Tuning a nanobody against the glyceraldehyde dehydrogenase subunit CutB

The target was CutB, the medium chain of glyceraldehyde dehydrogenase from Sulfolobus acidocaldarius, and the site was a surface made mostly of loops. All structures and binding outcomes here are predictions, and none was checked by experiment.

Target sequence: MYPPEFSYVRAESLQEALKFLEGNDNTRPLAGGQSLIPMLKLRVLSPDYILDINRLNELNYVKTSLNGVSIGALTRYHDILSNDIVKSKVPLMHHATRTIGDMQVRNMGTIGGAISNADPASDMPVVLTALNATIILSSASGSRSVKALDFFKGPFTTDTNKGELVTQIEVPVLDGYKTVYKKVVRRAGDYALASVALAIKLKGNEIEDIKLAYGGVHDKPFRAMEVEKNVIGKKLNDDLVKDIASKVSSQINPPSDHRGSSWYRREVVKVLTMKAFKEVA

Starting nanobody: QVQLVESGGGVVQPGRSLRLSCAASGFTFSDYYMGWYRQAPGKQRELVAWIYPSGGSTYYADSVKGRFTISRDNSKNTMYLQMNSLKPEDTAVYYCARSDWSLPDYFDYWGQGTQVTVSS

Predicted complex (target, then binder):
């Protein structure tokens, strides 16, 4: 099976890229590393144009901001992993990025590319959903902000409109939170069967705030908001953690595929939840 | 043995509607994403739509968005494709597929297909 016919175009500036997207329907932006475009995506989506945006160095940065940390969409996973600001201020993201190493060959290799692709088993969408990060979408006519909870719409589906690119991600700094990211894979380097991102703030042993998100087990990153609200003010102990794990497992509807059955993913979610809470207790 | 059997194809005039059905057997239908693909003469097979196991989330190719609706009835092990405002470029063989995101082609089983022809 051959790739569909398409024209390859490279943008030298953000303005050039946005103008091209405005003027040319059925264009797929290219951002990322070793694989220009996954061959399956080309066959499934059939674009007329591939717009290579990898030279837009103005989108490659990590900096502090008034409300957190701002990350340019073309910032590579390697650069995020080694960045001292991310390490110190957003440890949840640092921990999750550390788990991506073996999969960099098959991913686009940038944070913007990964979240724009929105694979249900991808790690970064789960982290951003737990943090409810702000995603900046730019077009030739301006820019807009979307929260991560509203950005991921389903498998490979985002709130991105025609002519828009993800250009920046803004993540909050969660002072006083303990964080953990865990996942189960069938083989090292594979996408997750299930993953969990936990950020929790404790006053003594009492839960002051909690952010709990899961990947690989729903059509998009699953934020356990009902569970979060119900546990505020309660004392963290083994019985509560078992109740949390059971409730989350009953609220998801994981698919079956050759990586794992729906039943198996429900059991994995219970175990992952208990392990995540044990690490932060 | 997974079986997927499409029906509901036919010849229609532009602007008209058709509803395709896919009867599934041999697996736990409600655990799987399902999808519709199509192949026009001389062209590669392309994704038309897919649907989440519970039916709550859907995806559509840009060429059919707003005109086609995918749905499923898990109690009947059946998936549907409602095709409104049909155009000559929708002429193709339509295939029901069991989706699997982790595979290179995004599916592991497909049916024999049903022909849809849109002609004036």
């Amino acid at each position: 099976m051959y790739p569909p016919e398409f024209s390859y175009v490279r943008a030298e500036s953000l303005q050039e890229a946005l103008k091209f997207l405005e003027g040319n329907d059925n264009t797929r932006p290219l951002a990322g590393g070793q694989s220009l475009i996954p061959m399956l995506k080309l066959r499934v989506l059939s674009p007329d144009y591939i717009l290579d945006i990898n030279r837009l160095n103005e989108l490659n940065y990590v900096k502090t901001s008034l409300n957190g940390v701002s990350i340019g969409a073309l910032t590579r996973y390697h650069d995020i992993l080694s960045n001292d600001i991310v390490k110190s201020k957003v440890p949840l993201m640092h921990h999750a990025t550390r788990t991506i190493g073996d999969m960099q060959v098959r991913n686009m290799g940038t944070i913007g590319g990964a979240i724009s692709n929105a694979d249900p088993a991808s790690d970064m969408p789960v982290v951003l959903t737990a943090l409810n990060a702000t995603i900046i979408l730019s077009s030739a006519s301006g820019s807009r902000s979307v929260k991560a909870l509203d950005f991921f719409k389903g498998p490979f589906t985002t709130d991105t409109n025609k002519g828009e690119l993800v250009t920046q991600i803004e993540v909050p700094v969660l002072d006083g939170y303990k964080t953990v990211y865990k996942k189960v894979v069938r083989r090292a380097g594979d996408y997750a069967l299930a993953s969990v991102a936990l950020a929790i703030k404790l006053k003594g042993n009492e839960i002051e705030d909690i952010k709990l998100a899961y990947g690989g087990v729903h059509d998009k990153p699953f934020r356990a908001m009902e569970v979060e609200k119900n546990v505020i003010g309660k004392k963290l102990n083994d019985d509560l953690v078992k109740d949390i794990a059971s409730k989350v497992s009953s609220q998801i509807n994981p698919p079956s595929d050759h990586r794992g059955s729906s039943w198996y993913r429900r059991e994995v979610v219970k175990v992952l939840t208990m392990k995540a809470f044990k690490e932060v207790a | 043995q997974v079986q997927l059997v499409e029906s509901g194809g036919g010849v229609v005039q532009p602007g008209r509607s058709l509803r395709l059905s896919c009867a599934a057997s041999g697996f736990t239908f409600s655990d799987y994403y399902m999808g519709w693909y199509r192949q026009a003469p001389g062209k590669q097979r392309e994704l038309v739509a897919w649907i989440y196991p519970s039916g709550g989330s859907t995806y559509y190719a840009d060429s059919v968005k707003g005109r086609f609706t995918i749905s499923r009835d898990n109690s009947k092990n059946t998936m549907y494709l409602q095709m409104n405002s049909l155009k000559p470029e929708d002429t193709a063989v339509y295939y029901c597929a069991r989706s699997d995101w982790s595979l290179p082609d995004y599916f592991d089983y497909w049916g024999q297909g049903t022909q849809v022809t849109v002609s004036s």

Residues are numbered sequentially along each chain, not by an antibody scheme. The nanobody's first two binding loops, CDR1 and CDR2, lay against target Pro155, His218, Asp219 and the stretch from Asn253 to Ser262, while CDR3 reached from target Leu40 past Phe156 to His258. Each mutant was made from the best design so far, called the parent, and compared with it.

Carrying Y59W+S99G+W101L, the modelled complex appeared about as stable as the parent. Binder Tyr59 had only grazed target Thr157, whereas tryptophan rested on target Leu40. Leucine at 101 kept the old tryptophan's contacts with target Pro155 and Phe156, and position 99 had no lasting contact either way. Binder Leu47 lost target Val44, perhaps cancelling any gain, and the parent stayed.

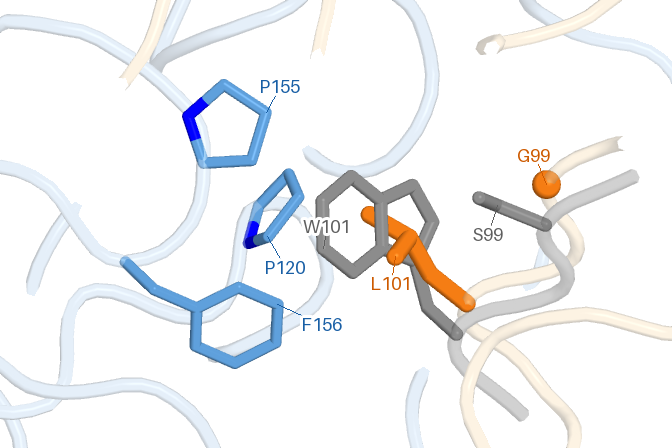
W101L and S99G near target Pro120, Pro155 and Phe156, with old side chains gray, new ones orange and target residues blue. Each close-up shows one of several predicted models, with close polar atoms joined by dashes; the text counts only contacts that most of the models share.

Following Y33N+Y52H+P53E, predicted binding was severely impaired, and the nanobody could not be placed reliably. Binder Tyr33 and Pro53 had leaned on target Pro255, while binder Tyr52 had hydrogen-bonded to target His218 and the backbones of Asp219 and Asn253. The more polar replacements probably dismantled this cluster, though no single one can be blamed.

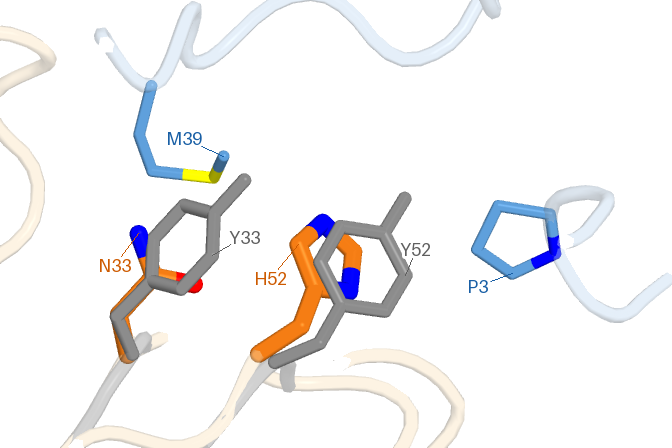
Y52H and Y33N, with the old binder laid onto the new pose and target Pro3 and Met39 drawn.

According to the prediction, S54D+S99G made the binder far worse at holding the target, again without a trustworthy pose. Binder Ser54 had just brushed target Asn253. Since S99G had been tolerated in an earlier combination, the aspartate was the likelier cause, possibly because it brought negative charge toward target Asp219.

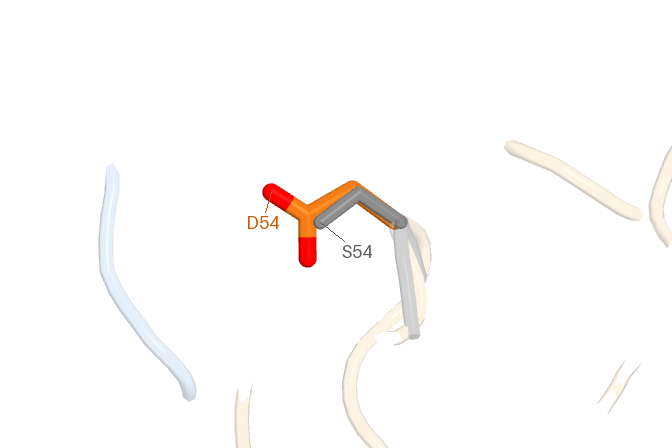
S54D, with the old binder laid onto the new pose and no target residue near enough to draw.

With S99G+W101F+S102N+Y106W, the computed complex appeared slightly more stable, and this mutant became the parent. Binder Tyr106 had touched target Leu40, but the larger tryptophan spread over Lys41, Val44, Leu45 and Phe156, a mostly hydrophobic patch suited to a broad ring. Binder Phe101 still covered target Pro155 and Phe156, and Gly99 made no lasting contact. Asparagine at 102 traded serine's hydrogen bond to target His258 for bonds to Asp257 and Arg259. The mutations' separate shares are unknown.

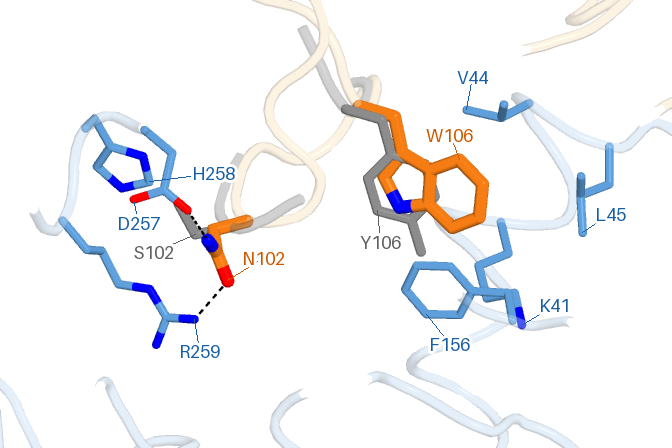
Y106W and S102N among target Lys41, Val44, Leu45, Phe156 and Asp257 to Arg259.

After Y32Q+D100H, the complex showed much weaker predicted binding and no dependable pose. Binder Tyr32 had rested on target Ser256. Binder Asp100 had sat near the like-charged target Asp257, but had also hydrogen-bonded to the side chain and backbone of target His258. Losing those bonds, the tyrosine's packing or both may have outweighed any relief from repulsion.

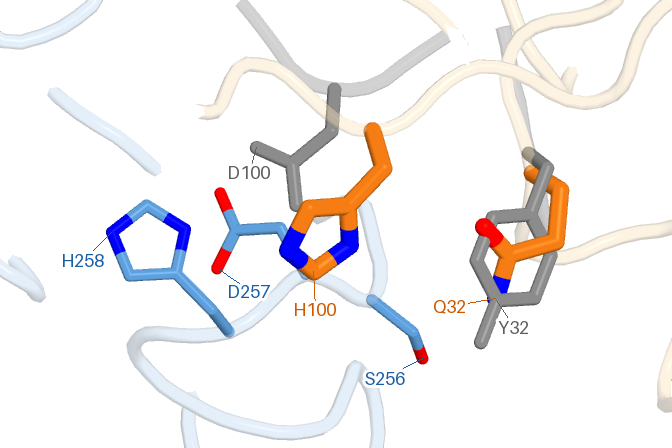
D100H and Y32Q beside target Ser256, Asp257 and His258.

N102S+L103I was predicted to make the binder better at holding the target, and was carried forward. The restored serine at 102 gave up asparagine's hydrogen bonds and simply lay against target Arg259. Isoleucine at 103 met target His258, as leucine had. These contacts do not explain the gain, although isoleucine, branching closer to the backbone, may have fitted more snugly.

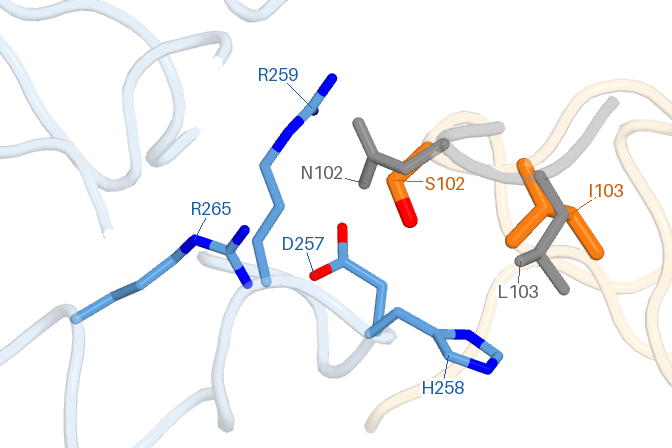
N102S and L103I near target Asp257, His258, Arg259 and Arg265.

Carrying S102T, the modelled complex looked as stable as the parent, which was retained. Threonine, larger by a methyl group, touched target Asp257 as well as Arg259. Meanwhile, binder Ser54 and Ser57 lost hydrogen bonds to target Asn253 and Asp219, so gains and losses may have balanced.

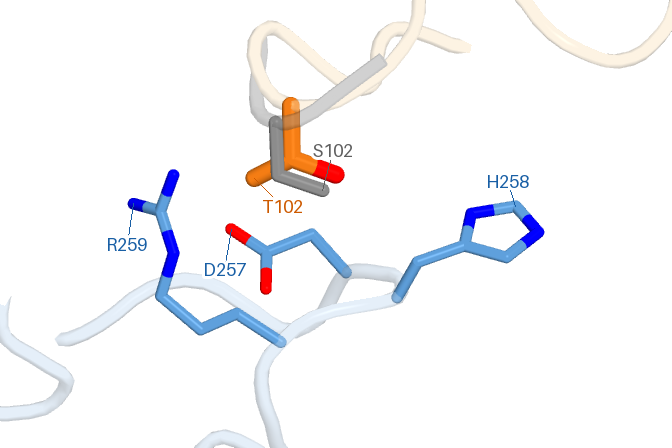
S102T beside target Asp257, His258 and Arg259.

Following Y33F, predicted binding was essentially unchanged, and the tyrosine stayed. Without its hydroxyl, this CDR1 ring no longer held steadily against target Pro155 and Pro255. Binder Tyr52 picked up target Pro155 while shedding other contacts, which may have compensated.

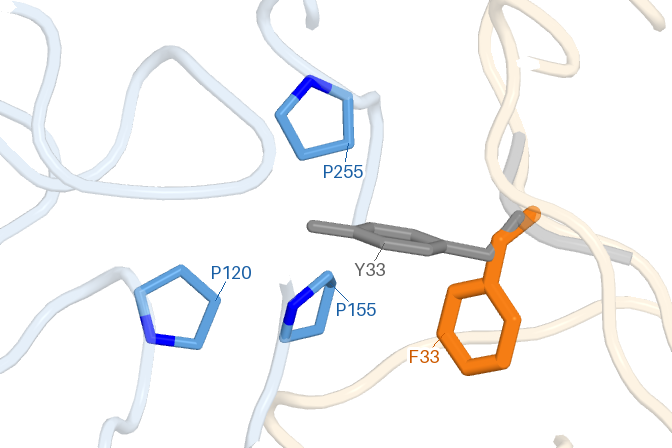
Y33F near target Pro120, Pro155 and Pro255.

According to the prediction, S54R strengthened the binder's hold, and this mutant became the parent. Serine in this CDR2 position had hydrogen-bonded to target Asn253. Arginine bonded to and lay along that residue, and reached further to bond with target Ser262 and the backbone of Pro254. Its length and multiple hydrogen-bond donors apparently outweighed the nearby positive charge of target Arg266.

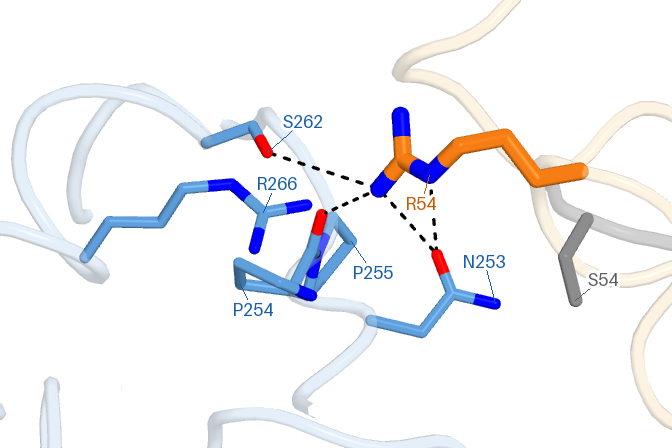
S54R among target Asn253, Pro254, Pro255, Ser262 and Arg266.

With R54S+I103L+Y109P, the computed complex appeared less stable than the parent. Serine at 54 only skimmed target Asn253, leucine at 103 still met target His258, and position 109 had no lasting contact before or after. Losing arginine's hydrogen bonds is the simplest explanation, but the other mutations may have contributed.

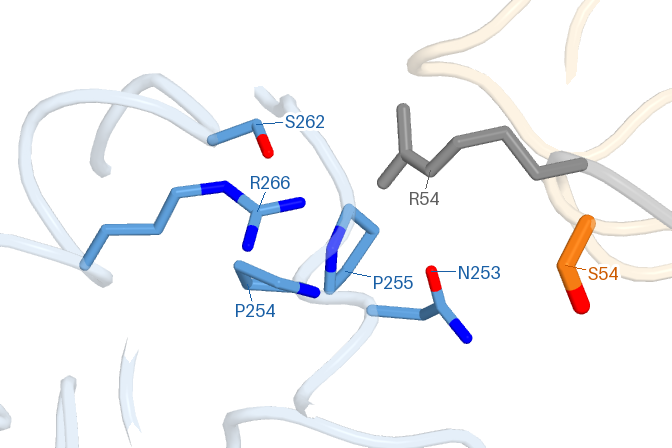
R54S among target Asn253, Pro254, Pro255, Ser262 and Arg266.

After I103F, predicted binding was slightly impaired. Phenylalanine took over isoleucine's contact with target His258, but binder Asp108 lost its own contact with that histidine, suggesting that the larger ring crowded the spot.

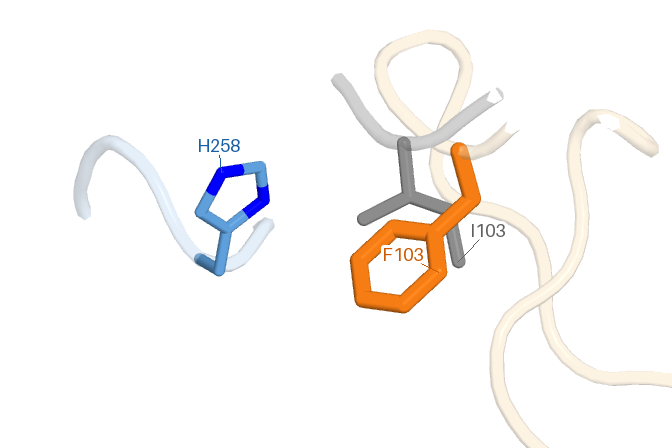
I103F beside target His258.

R54K+G55S+I103L was predicted to leave the binder worse at holding the target. Lysine still lay against target Asn253 and near Arg266, but made none of arginine's hydrogen bonds, so positive charge alone seemed insufficient. The new serine at 55 bonded to target Asp219, while binder Ser57 lost its backbone bond to that residue. Leucine stayed on target His258, although binder Asp108 slipped off it.

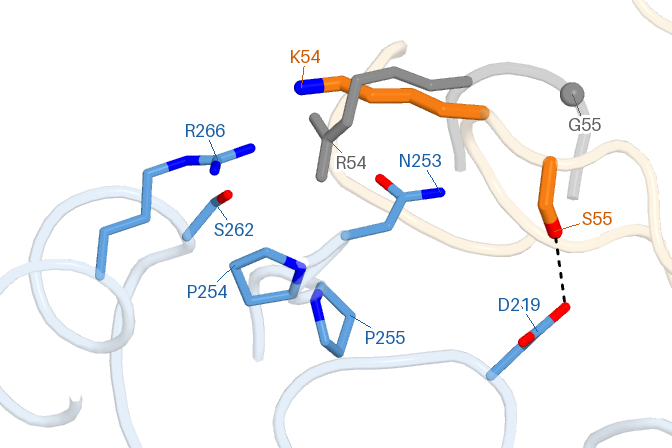
R54K and G55S near target Asp219, Asn253, Pro254, Ser262 and Arg266.

Carrying I103N, the modelled complex appeared less stable than the parent. The polar asparagine hardly reached target His258, where isoleucine had rested, and binder Leu47 and Trp50 lost target Val44 and Pro155. New hydrogen bonds elsewhere, including one from binder Ser102 to target His258, apparently could not replace the nonpolar packing.

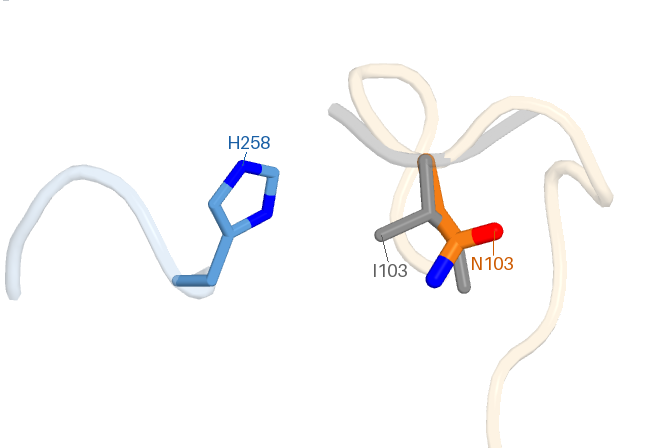
I103N beside target His258.

Following D31E+I103L, the complex showed slightly weaker predicted binding. Glutamate in CDR1 kept aspartate's hydrogen bonds to target Ser256 and its contact with Ser262, and leucine remained on target His258. The contacts do not account for the small decline.

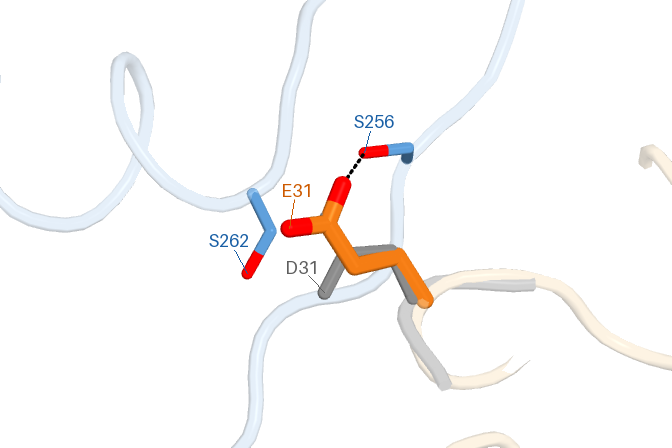
D31E near target Ser256 and Ser262.

The best design overall carried S54R+S99G+W101F+L103I+Y106W. It was predicted to bind far better than the starting nanobody, with a confidently modelled interface.

Final nanobody: QVQLVESGGGVVQPGRSLRLSCAASGFTFSDYYMGWYRQAPGKQRELVAWIYPRGGSTYYADSVKGRFTISRDNSKNTMYLQMNSLKPEDTAVYYCARGDFSIPDWFDYWGQGTQVTVSS

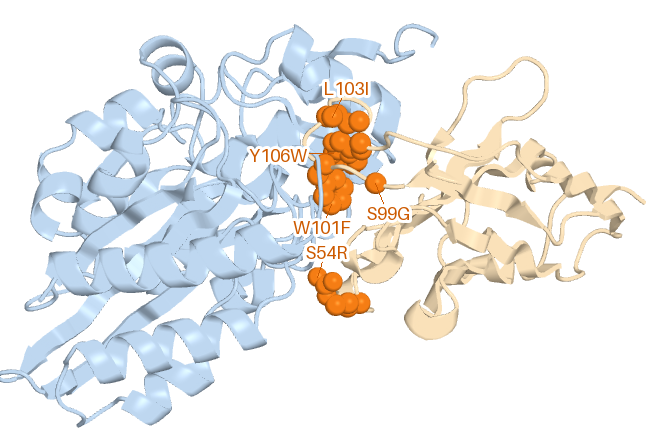
The whole final complex, with the target pale blue, the binder pale orange and side chains that differ from the start as orange spheres.

The predictions favor a binder that grips the target stretch from Asn253 to Ser262 with both hydrogen bonds and nonpolar packing. The clearest preferences were arginine at binder position 54, bonding to target Asn253, Pro254 and Ser262, and isoleucine at 103, against target His258. Binder Phe101 and Trp106 suited the hydrophobic surface of target Val44, Leu45, Pro155 and Phe156, though they arrived together in a mutant with only a slight gain. Serine or threonine served at binder position 102, and tyrosine or phenylalanine at 33.

The predictions also favor keeping binder Asp31 and Tyr32 on target Ser256, binder Tyr52 and Pro53 around target His218 and Pro255, and binder Asp100 bonded to target His258, although these were only changed in combinations. They argue against asparagine at 103, mildly against phenylalanine there, and, with less certainty, against aspartate or lysine at 54.